User: The target is a bacterial DUF4065 domain-containing protein.

Target sequence: MMGILQVASYIYKRYMDDFGVRIDEMKLHKLLYFTQRECLIQKGEPMFEAHFEAWKYGPVMVQIRQYYKNDSFPELMDKEQVVQYEPVFDMVFKTYAPQKSWSLSTLTHGEYSWKHAREGYDELDSCEVEMKTEDIMVDANRVRERRAVLRQLNLYSA

Starting minibinder: SVRERFSREEIAEALRILKEAQREVDEEVPDDADPVVAATMMLRRVAKRLMEKYSPRDAAMLAHFVSWLVGMGFADRMKKVSREIMEEIRR

In silico complex, binder last:
């Protein structure tokens, strides 16, 4: 398992390497969420200990916000851990990193983990309820189902 | 079911329409656009394009299915937008 700052720092730096621009903060939080969900899909286990809050426009990891604001993400990457998790990061960077922040927010609004945490709130209310990893596993299984349908239709590109 | 009602080719074309609508909206909205507004713009375009070939009911079914395939949720907002587009077409 990786530390959250290791994961956030890796995504932050890889995005600059792959796209040539600094990742916007809204997108960084969404890619963190999709990374965790993808790790649950591929490895059956979380990549990191996550404390996502179900904010209005999608999951937010409050503890990394200051590092983003101050442009102060440390270089904490263990090369062996990066190699171990590379297939997870590759899927996230192929599928979600190219999308605009508004599109990623729309995707996260469909997630059971986000909706369940917001139960009792209106769609545009402020909400800081923590999303549960067991609920993210529900979403991971739904992604597996959608991928199976795409494969049956010969429309899946991994 | 949608898979029994529509051919693979029809589903593939609807996916292309969705992706094209997404790209068009990306070009028109600022980087800090409200996600609900931008998603609504995209869905209206998908629905209108599909209704050139399909009944309003079939267009809605197909739009909903391909949105599900790409992981766009069944949020109440998307259902409301679909109903609003159907009402506009009846005029």

All structures and binding effects here come from computation rather than measurement.

The binder's Ile89, in helix 4, has no steady contact with the target. Is predicted binding tighter or looser after Ile89→Leu?

Model: Neither, really. Leucine makes no lasting contact either, so exchanging these similar side chains probably leaves the interface alone. The starting design remains the template.

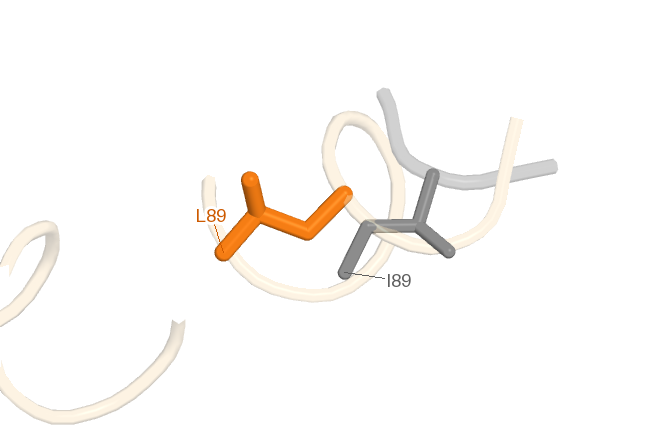
Ile89→Leu, with the old side chain gray and the new one orange; target residues, blue in close-ups, are too distant to appear. These views use one predicted model apiece and draw its polar contacts as dashes; some don't hold up in repeat predictions, and the text doesn't count them.

User: In binder helix 1, Leu15 grazes target Leu150 and Leu155, while Asp26 rests against target Lys100 and Trp102 and hydrogen-bonds to the latter. Are Leu15→Ser and Asp26→Arg tolerated without loss of predicted affinity?

Model: No, predicted affinity falls sharply, and the template stays. The mutant cannot be placed reliably on the target, so its contacts are unknown. A long, positive arginine may fit poorly beside target Lys100, and serine may remove hydrophobic support, but the two effects cannot be separated.

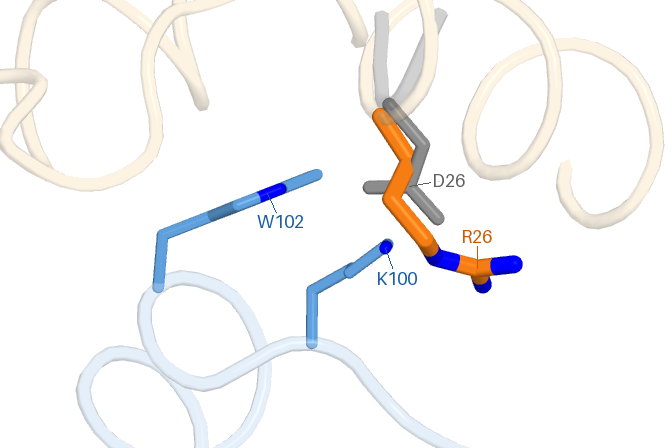
Asp26→Arg beside target Lys100 and Trp102, with the mutant laid onto the earlier pose.

User: Binder Gln22, in helix 1, touches target Trp102 and hydrogen-bonds to Ser103; binder Ala63, in helix 3, has no regular target partner. With Gln22→His and Ala63→Gly, is the mutant expected to hold on as well as before?

Model: Yes, and even better in the prediction, so it becomes the template. His22 keeps the hydrogen bond and lies against both target Trp102 and Ser103. Binder Val29 gains contact with target Trp102 and a backbone hydrogen bond to Lys100, while binder Asp26 loses its packing against Trp102. The histidine ring may offer a broader surface while remaining polar, although Gly63 could also contribute.

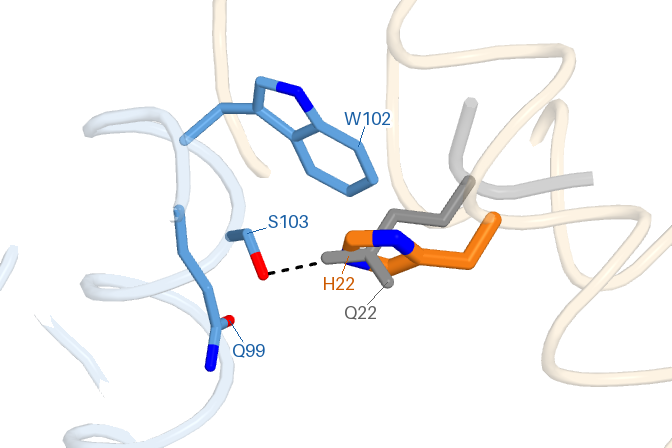
Gln22→His with target Gln99, Trp102 and Ser103.

User: Binder Asp26 now touches target Lys100, with a backbone hydrogen bond to it and another hydrogen bond to Trp102. Binder Ala39, in helix 2, skims target Trp102 and Thr106. Tighter or looser modelled binding after Asp26→Asn and Ala39→Leu?

Model: Neither, really, and the template is unchanged. Asn26 reproduces the aspartate's contacts, suggesting that size and hydrogen bonding matter more here than negative charge. Leu39 settles against target Thr106 with no evident benefit.

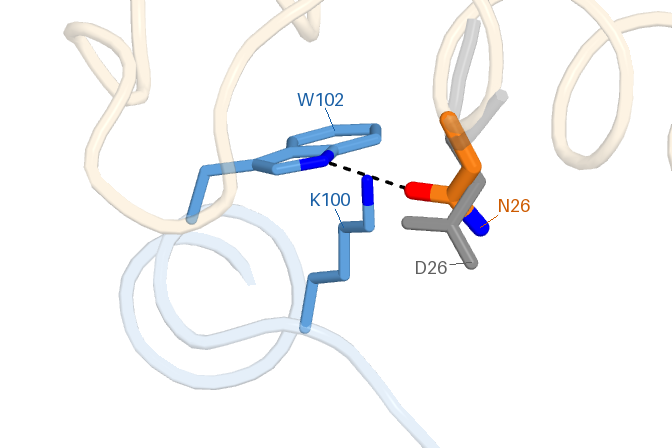
Asp26→Asn with target Lys100 and Trp102.

User: Arg3, in the binder's opening loop, hydrogen-bonds to target Gln152. Binder Arg8, in helix 1, touches target Leu153 and hydrogen-bonds to the backbone of Leu153 and Asn154. Are Arg3→Glu and Arg8→Asn tolerated without loss of computed affinity?

Model: No, computed affinity is lost, so neither is kept. Glu3 only brushes target Val149 and Leu153, and Asn8 retains just the Leu153 contact. Binder Val29 also loses its links to target Lys100 and Trp102. The shorter side chains probably cannot replace the arginines' hydrogen bonds, though either substitution could be responsible.

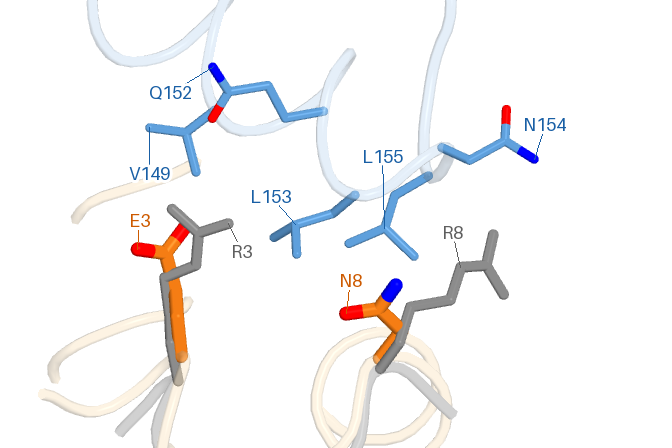
Arg3→Glu and Arg8→Asn with target Val149, Gln152, Leu153, Asn154 and Leu155.

User: Back at binder Asp26, with its hydrogen bonds to target Lys100 and Trp102, is the Asp26→Trp mutant predicted to grip as well as the template?

Model: No, it is predicted to hold on far less well and is dropped. Trp26 spreads across target Pro98, Gln99 and Lys100 and keeps the backbone bond, but the hydrogen bond to Trp102 disappears. Binder Ala12 also leaves target Leu155. This single substitution suggests that added surface cannot replace a compact hydrogen-bond acceptor such as aspartate or asparagine.

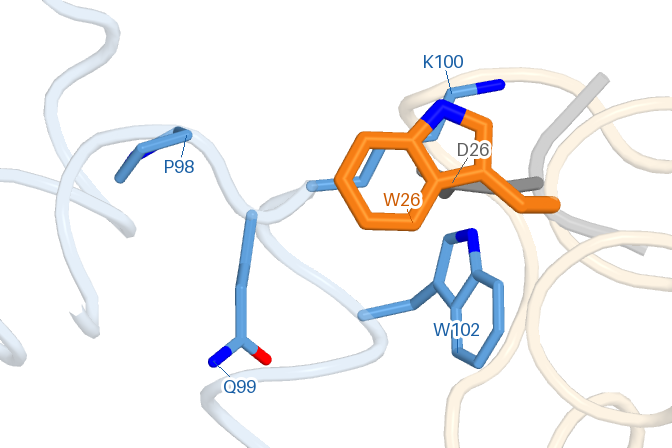
Asp26→Trp with target Pro98, Gln99, Lys100 and Trp102.

User: Binder Glu27, in helix 1, makes no consistent target contact, and binder Phe74, in helix 4, lies against target Thr106 and His109. Is predicted binding tighter or looser after Glu27→Ala and Phe74→Tyr?

Model: Tighter, and both substitutions enter the template. Tyr74 keeps the ring's contacts and adds a hydrogen bond to target His109. Binder Asp31 trades its salt bridge with target Lys100 for packing and gains hydrogen bonds to the Ser101 backbone, while binder Trp68 loses target Val149. The new hydroxyl may help, but so may the loop rearrangement near Ala27.

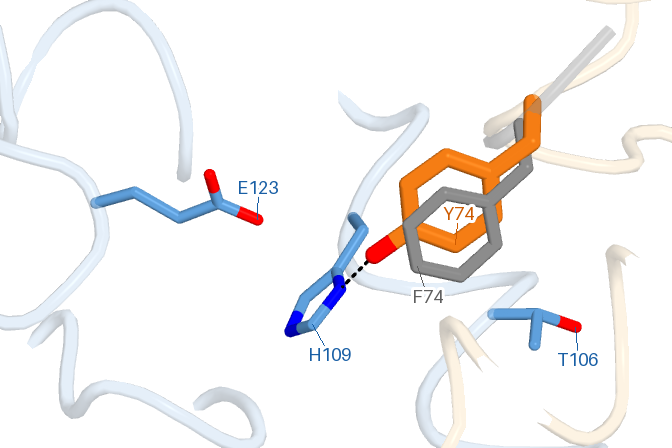
Phe74→Tyr with target Thr106, His109 and Glu123.

User: Binder Pro35, in helix 2, sits against target Tyr57 and Ser105, and binder Tyr74 engages target Thr106 and His109. Are Pro35→Asn and Tyr74→Asn tolerated without loss of modelled affinity?

Model: Yes, with modelled affinity about unchanged, so the template stands. Asn35 meets target Trp102 and Ser105, while Asn74 touches target Gly110 and makes a backbone hydrogen bond to Lys115. Binder Ala39 and Met42 gain contact with target Trp102 as binder Val29 and Asp31 give up some of their contacts. Gains may offset losses, and the His109 bond appears dispensable in this combination.

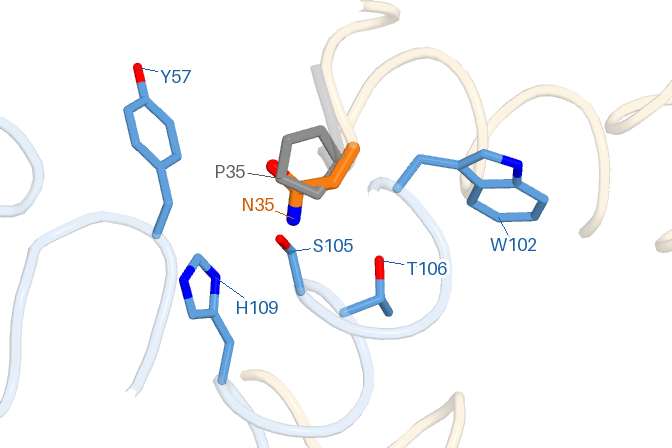
Pro35→Asn with target Tyr57, Trp102, Ser105, Thr106 and His109.

User: Binder Arg8 bonds to the target backbone at Leu153 and Asn154. Gly71, in a binder loop, lightly touches target Thr106, Leu107 and Arg146. With Arg8→Tyr and Gly71→Met, is the mutant expected to hold on as well as before?

Model: No, its expected hold is weaker, and it is set aside. Tyr8 lies against target Leu153 and Leu155 without those hydrogen bonds, and Met71 reaches target Leu107. Binder Asp31 loses a backbone bond to target Ser101, among other shifts. The cost could come from the missing bonds or from putting a side chain into a turn suited to glycine.

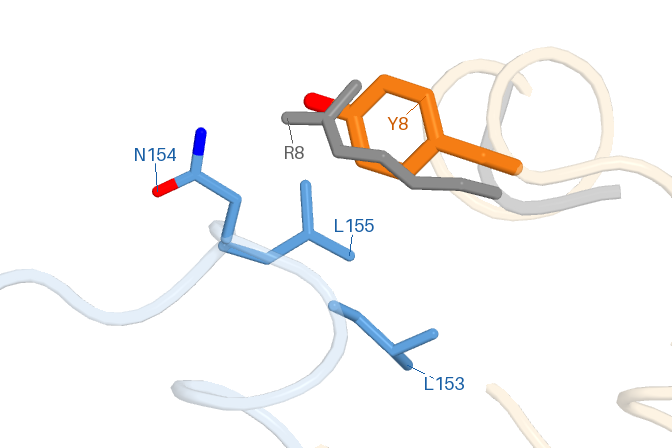
Arg8→Tyr with target Leu153, Asn154 and Leu155.

User: Binder Arg8 has those same partners, and Asp31, in a binder loop, touches target Lys100 and hydrogen-bonds with Ser101 and Trp102. Tighter or looser computed binding after Arg8→Leu and Asp31→Ser?

Model: Neither, really, so the template is retained. Leu8 gives up the arginine's bonds but, along with binder Glu9, meets target Tyr156. Ser31 preserves the backbone pairing with target Ser101 and Trp102, and binder Asp26 gains a salt bridge to target Lys100. Arg8 thus seems replaceable, perhaps when other contacts compensate.

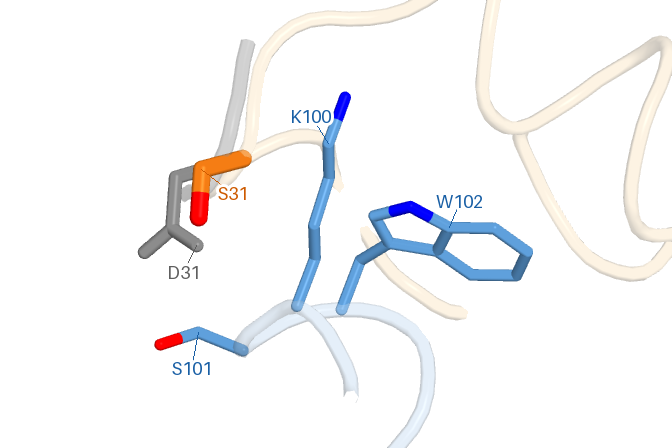
Asp31→Ser with target Lys100, Ser101 and Trp102.

User: Binder Val36, in helix 2, only just reaches target Glu123. Is Val36→His tolerated without loss of predicted affinity?

Model: Yes, with predicted affinity essentially unchanged, though it is not carried forward. His36 rests against target Glu123 and hydrogen-bonds to it. That bond may merely replace ones both groups would otherwise make with water.

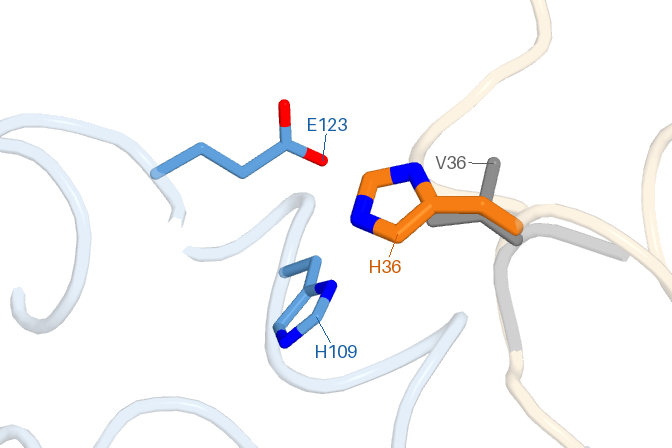
Val36→His with target His109 and Glu123.

User: Binder Tyr74 still lies against target Thr106 and His109, hydrogen-bonding to the histidine. Does the Tyr74→Lys mutant hold on as well in the prediction?

Model: No, it is predicted to hold on less well, so tyrosine stays. Lys74 loses those contacts and merely grazes target Glu123, and binder Asp31 loses a backbone bond to target Ser101. Unlike the earlier asparagine, lysine finds little alternative packing, which may explain the difference.

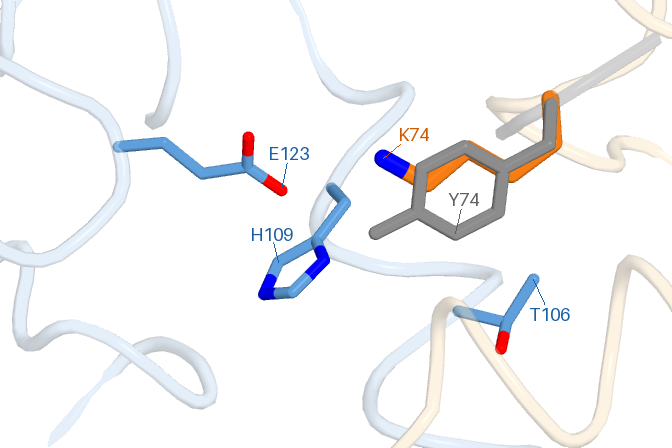
Tyr74→Lys with target Thr106, His109 and Glu123.

User: Pro30, in a binder loop, has only glancing contact with target Trp102. Is modelled binding tighter or looser after Pro30→Met?

Model: Neither, really, and the template keeps proline. Methionine makes the same faint contact, so its extra length apparently adds nothing to the interface.

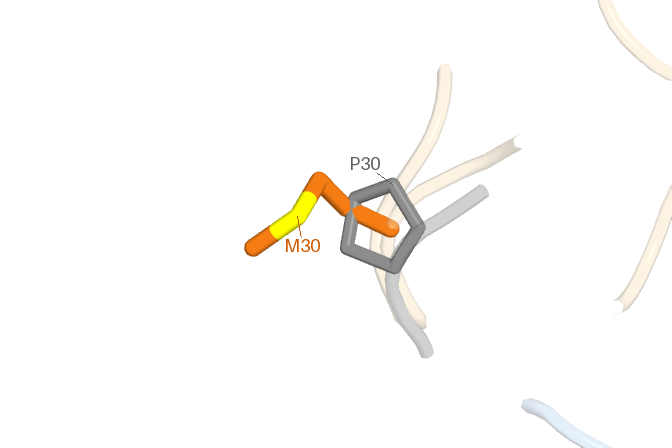
Pro30→Met, with no target residue near enough to draw.

User: Binder Met72, in helix 4, now just brushes target Thr106 and Leu107. Is Met72→Gly tolerated without loss of computed affinity?

Model: Yes, and computed affinity even improves, making this the template. Gly72 only skims target Gly110 and Arg146, so its own contacts do not explain the gain. Elsewhere, binder Ala39 and Met42 close onto target Trp102 and binder Phe65 onto target Leu153, although binder Arg3 and Asp31 lose some interactions. Removing the bulky side chain may let the helices settle more snugly.

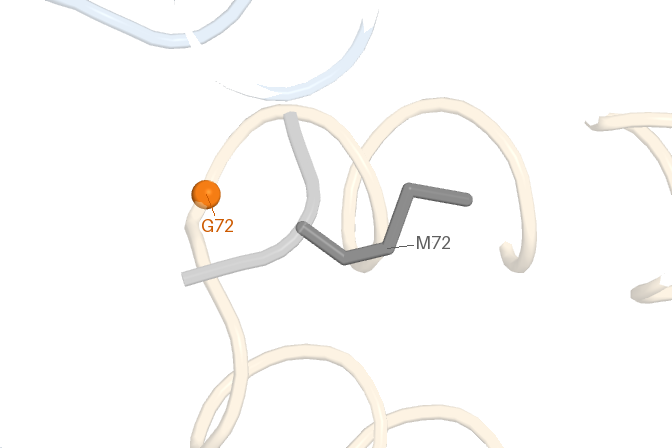
Met72→Gly, with the old binder laid onto the new pose and no target residue near enough to draw.

User: Binder His22 touches target Trp102 and hydrogen-bonds to Ser103, while binder Gly71 grazes target Leu107 and Arg146. With His22→Glu and Gly71→Ser, is the mutant expected to hold on as well as before?

Model: No, a weaker hold is expected, and the template stays. Glu22 keeps both interactions and Ser71 meets target Leu107, but binder Val29 loses its backbone bond to target Lys100, and binder Tyr74 loses a contact it has with target Trp102 in the template. Negative charge may suit position 22 poorly. Alternatively, the turn may need glycine: both mutants replacing Gly71 fare worse, though neither isolates it.

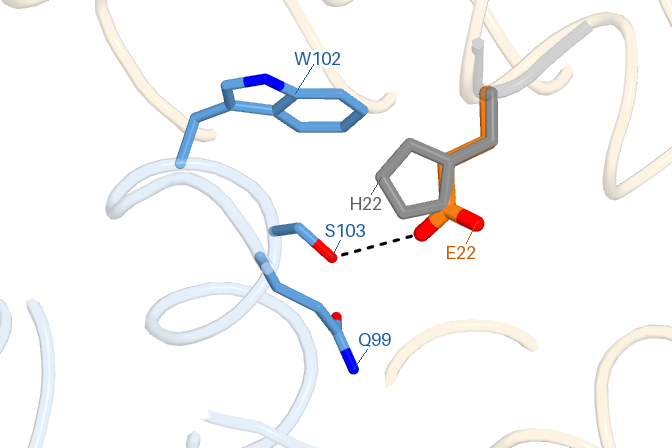
His22→Glu with target Gln99, Trp102 and Ser103.

User: Binder Pro35 nestles against target Tyr57, Trp102 and Ser105. Binder Gly73, in helix 4, lightly contacts target Thr106, Leu107 and Gly110. Tighter or looser predicted binding after Pro35→Leu and Gly73→Trp?

Model: Much looser in the prediction, so neither is kept. The binder takes a different pose, with Leu35 lacking a steady partner and Trp73 against target Leu155. Tryptophan probably cannot fit where glycine approaches the target, though leucine may also disturb the proline's site.

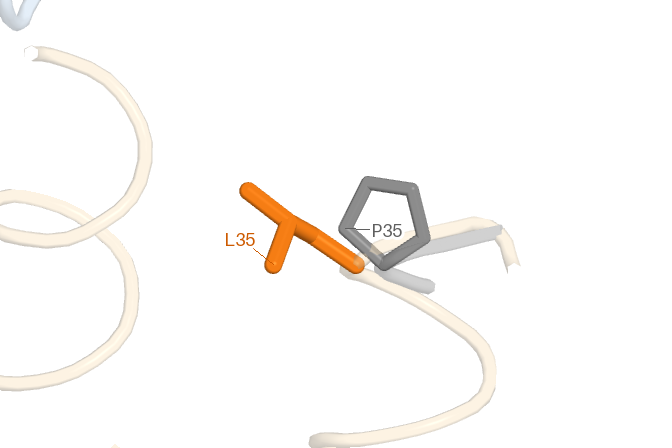
Pro35→Leu, with the old binder laid onto the new pose and no target residue near enough to draw.

User: Which design is best overall?

Model: The template carrying Gln22→His, Glu27→Ala, Ala63→Gly, Met72→Gly and Phe74→Tyr. It is predicted to bind far better than the starting design, and its interface is modelled with confidence.

Final sequence: SVRERFSREEIAEALRILKEAHREVDAEVPDDADPVVAATMMLRRVAKRLMEKYSPRDAAMLGHFVSWLVGGGYADRMKKVSREIMEEIRR

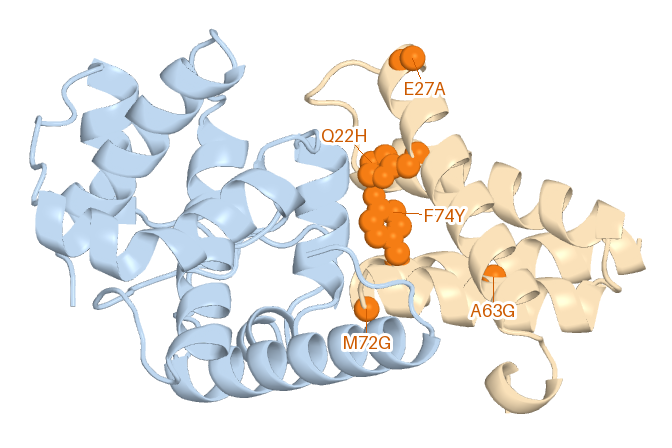
The final complex, with the target pale blue, the binder pale orange and side chains that differ from the start as orange spheres.

User: What does this target want from a binder?

Model: The predictions favor enclosing target Trp102 with the binder's nonpolar Val25, Pro35, Ala38, Ala39 and Met42, plus rings capable of hydrogen bonding at 22 and 74. In the final model, His22 and Tyr74 both bond to target Ser103. Binder position 26 appears to need a compact acceptor, aspartate or asparagine, for target Trp102.

They also favor hydrophobic cover for target Val149, Leu150, Leu153 and Leu155, supplied by binder Ile11, Ala12, Phe65, Trp68 and Leu69. Binder Arg3 and Arg8 add hydrogen bonds nearby, and binder Asp76 forms a salt bridge with target Lys115.

Glycine is favored at binder positions 71 to 73, although only 72 is tested alone. The predictions argue against bulk in that stretch or at 26, lysine at 74, and replacing the arginines at 3 and 8 together. An extra contact need not improve predicted binding, while removing a side chain can, perhaps by letting both patches fit at once.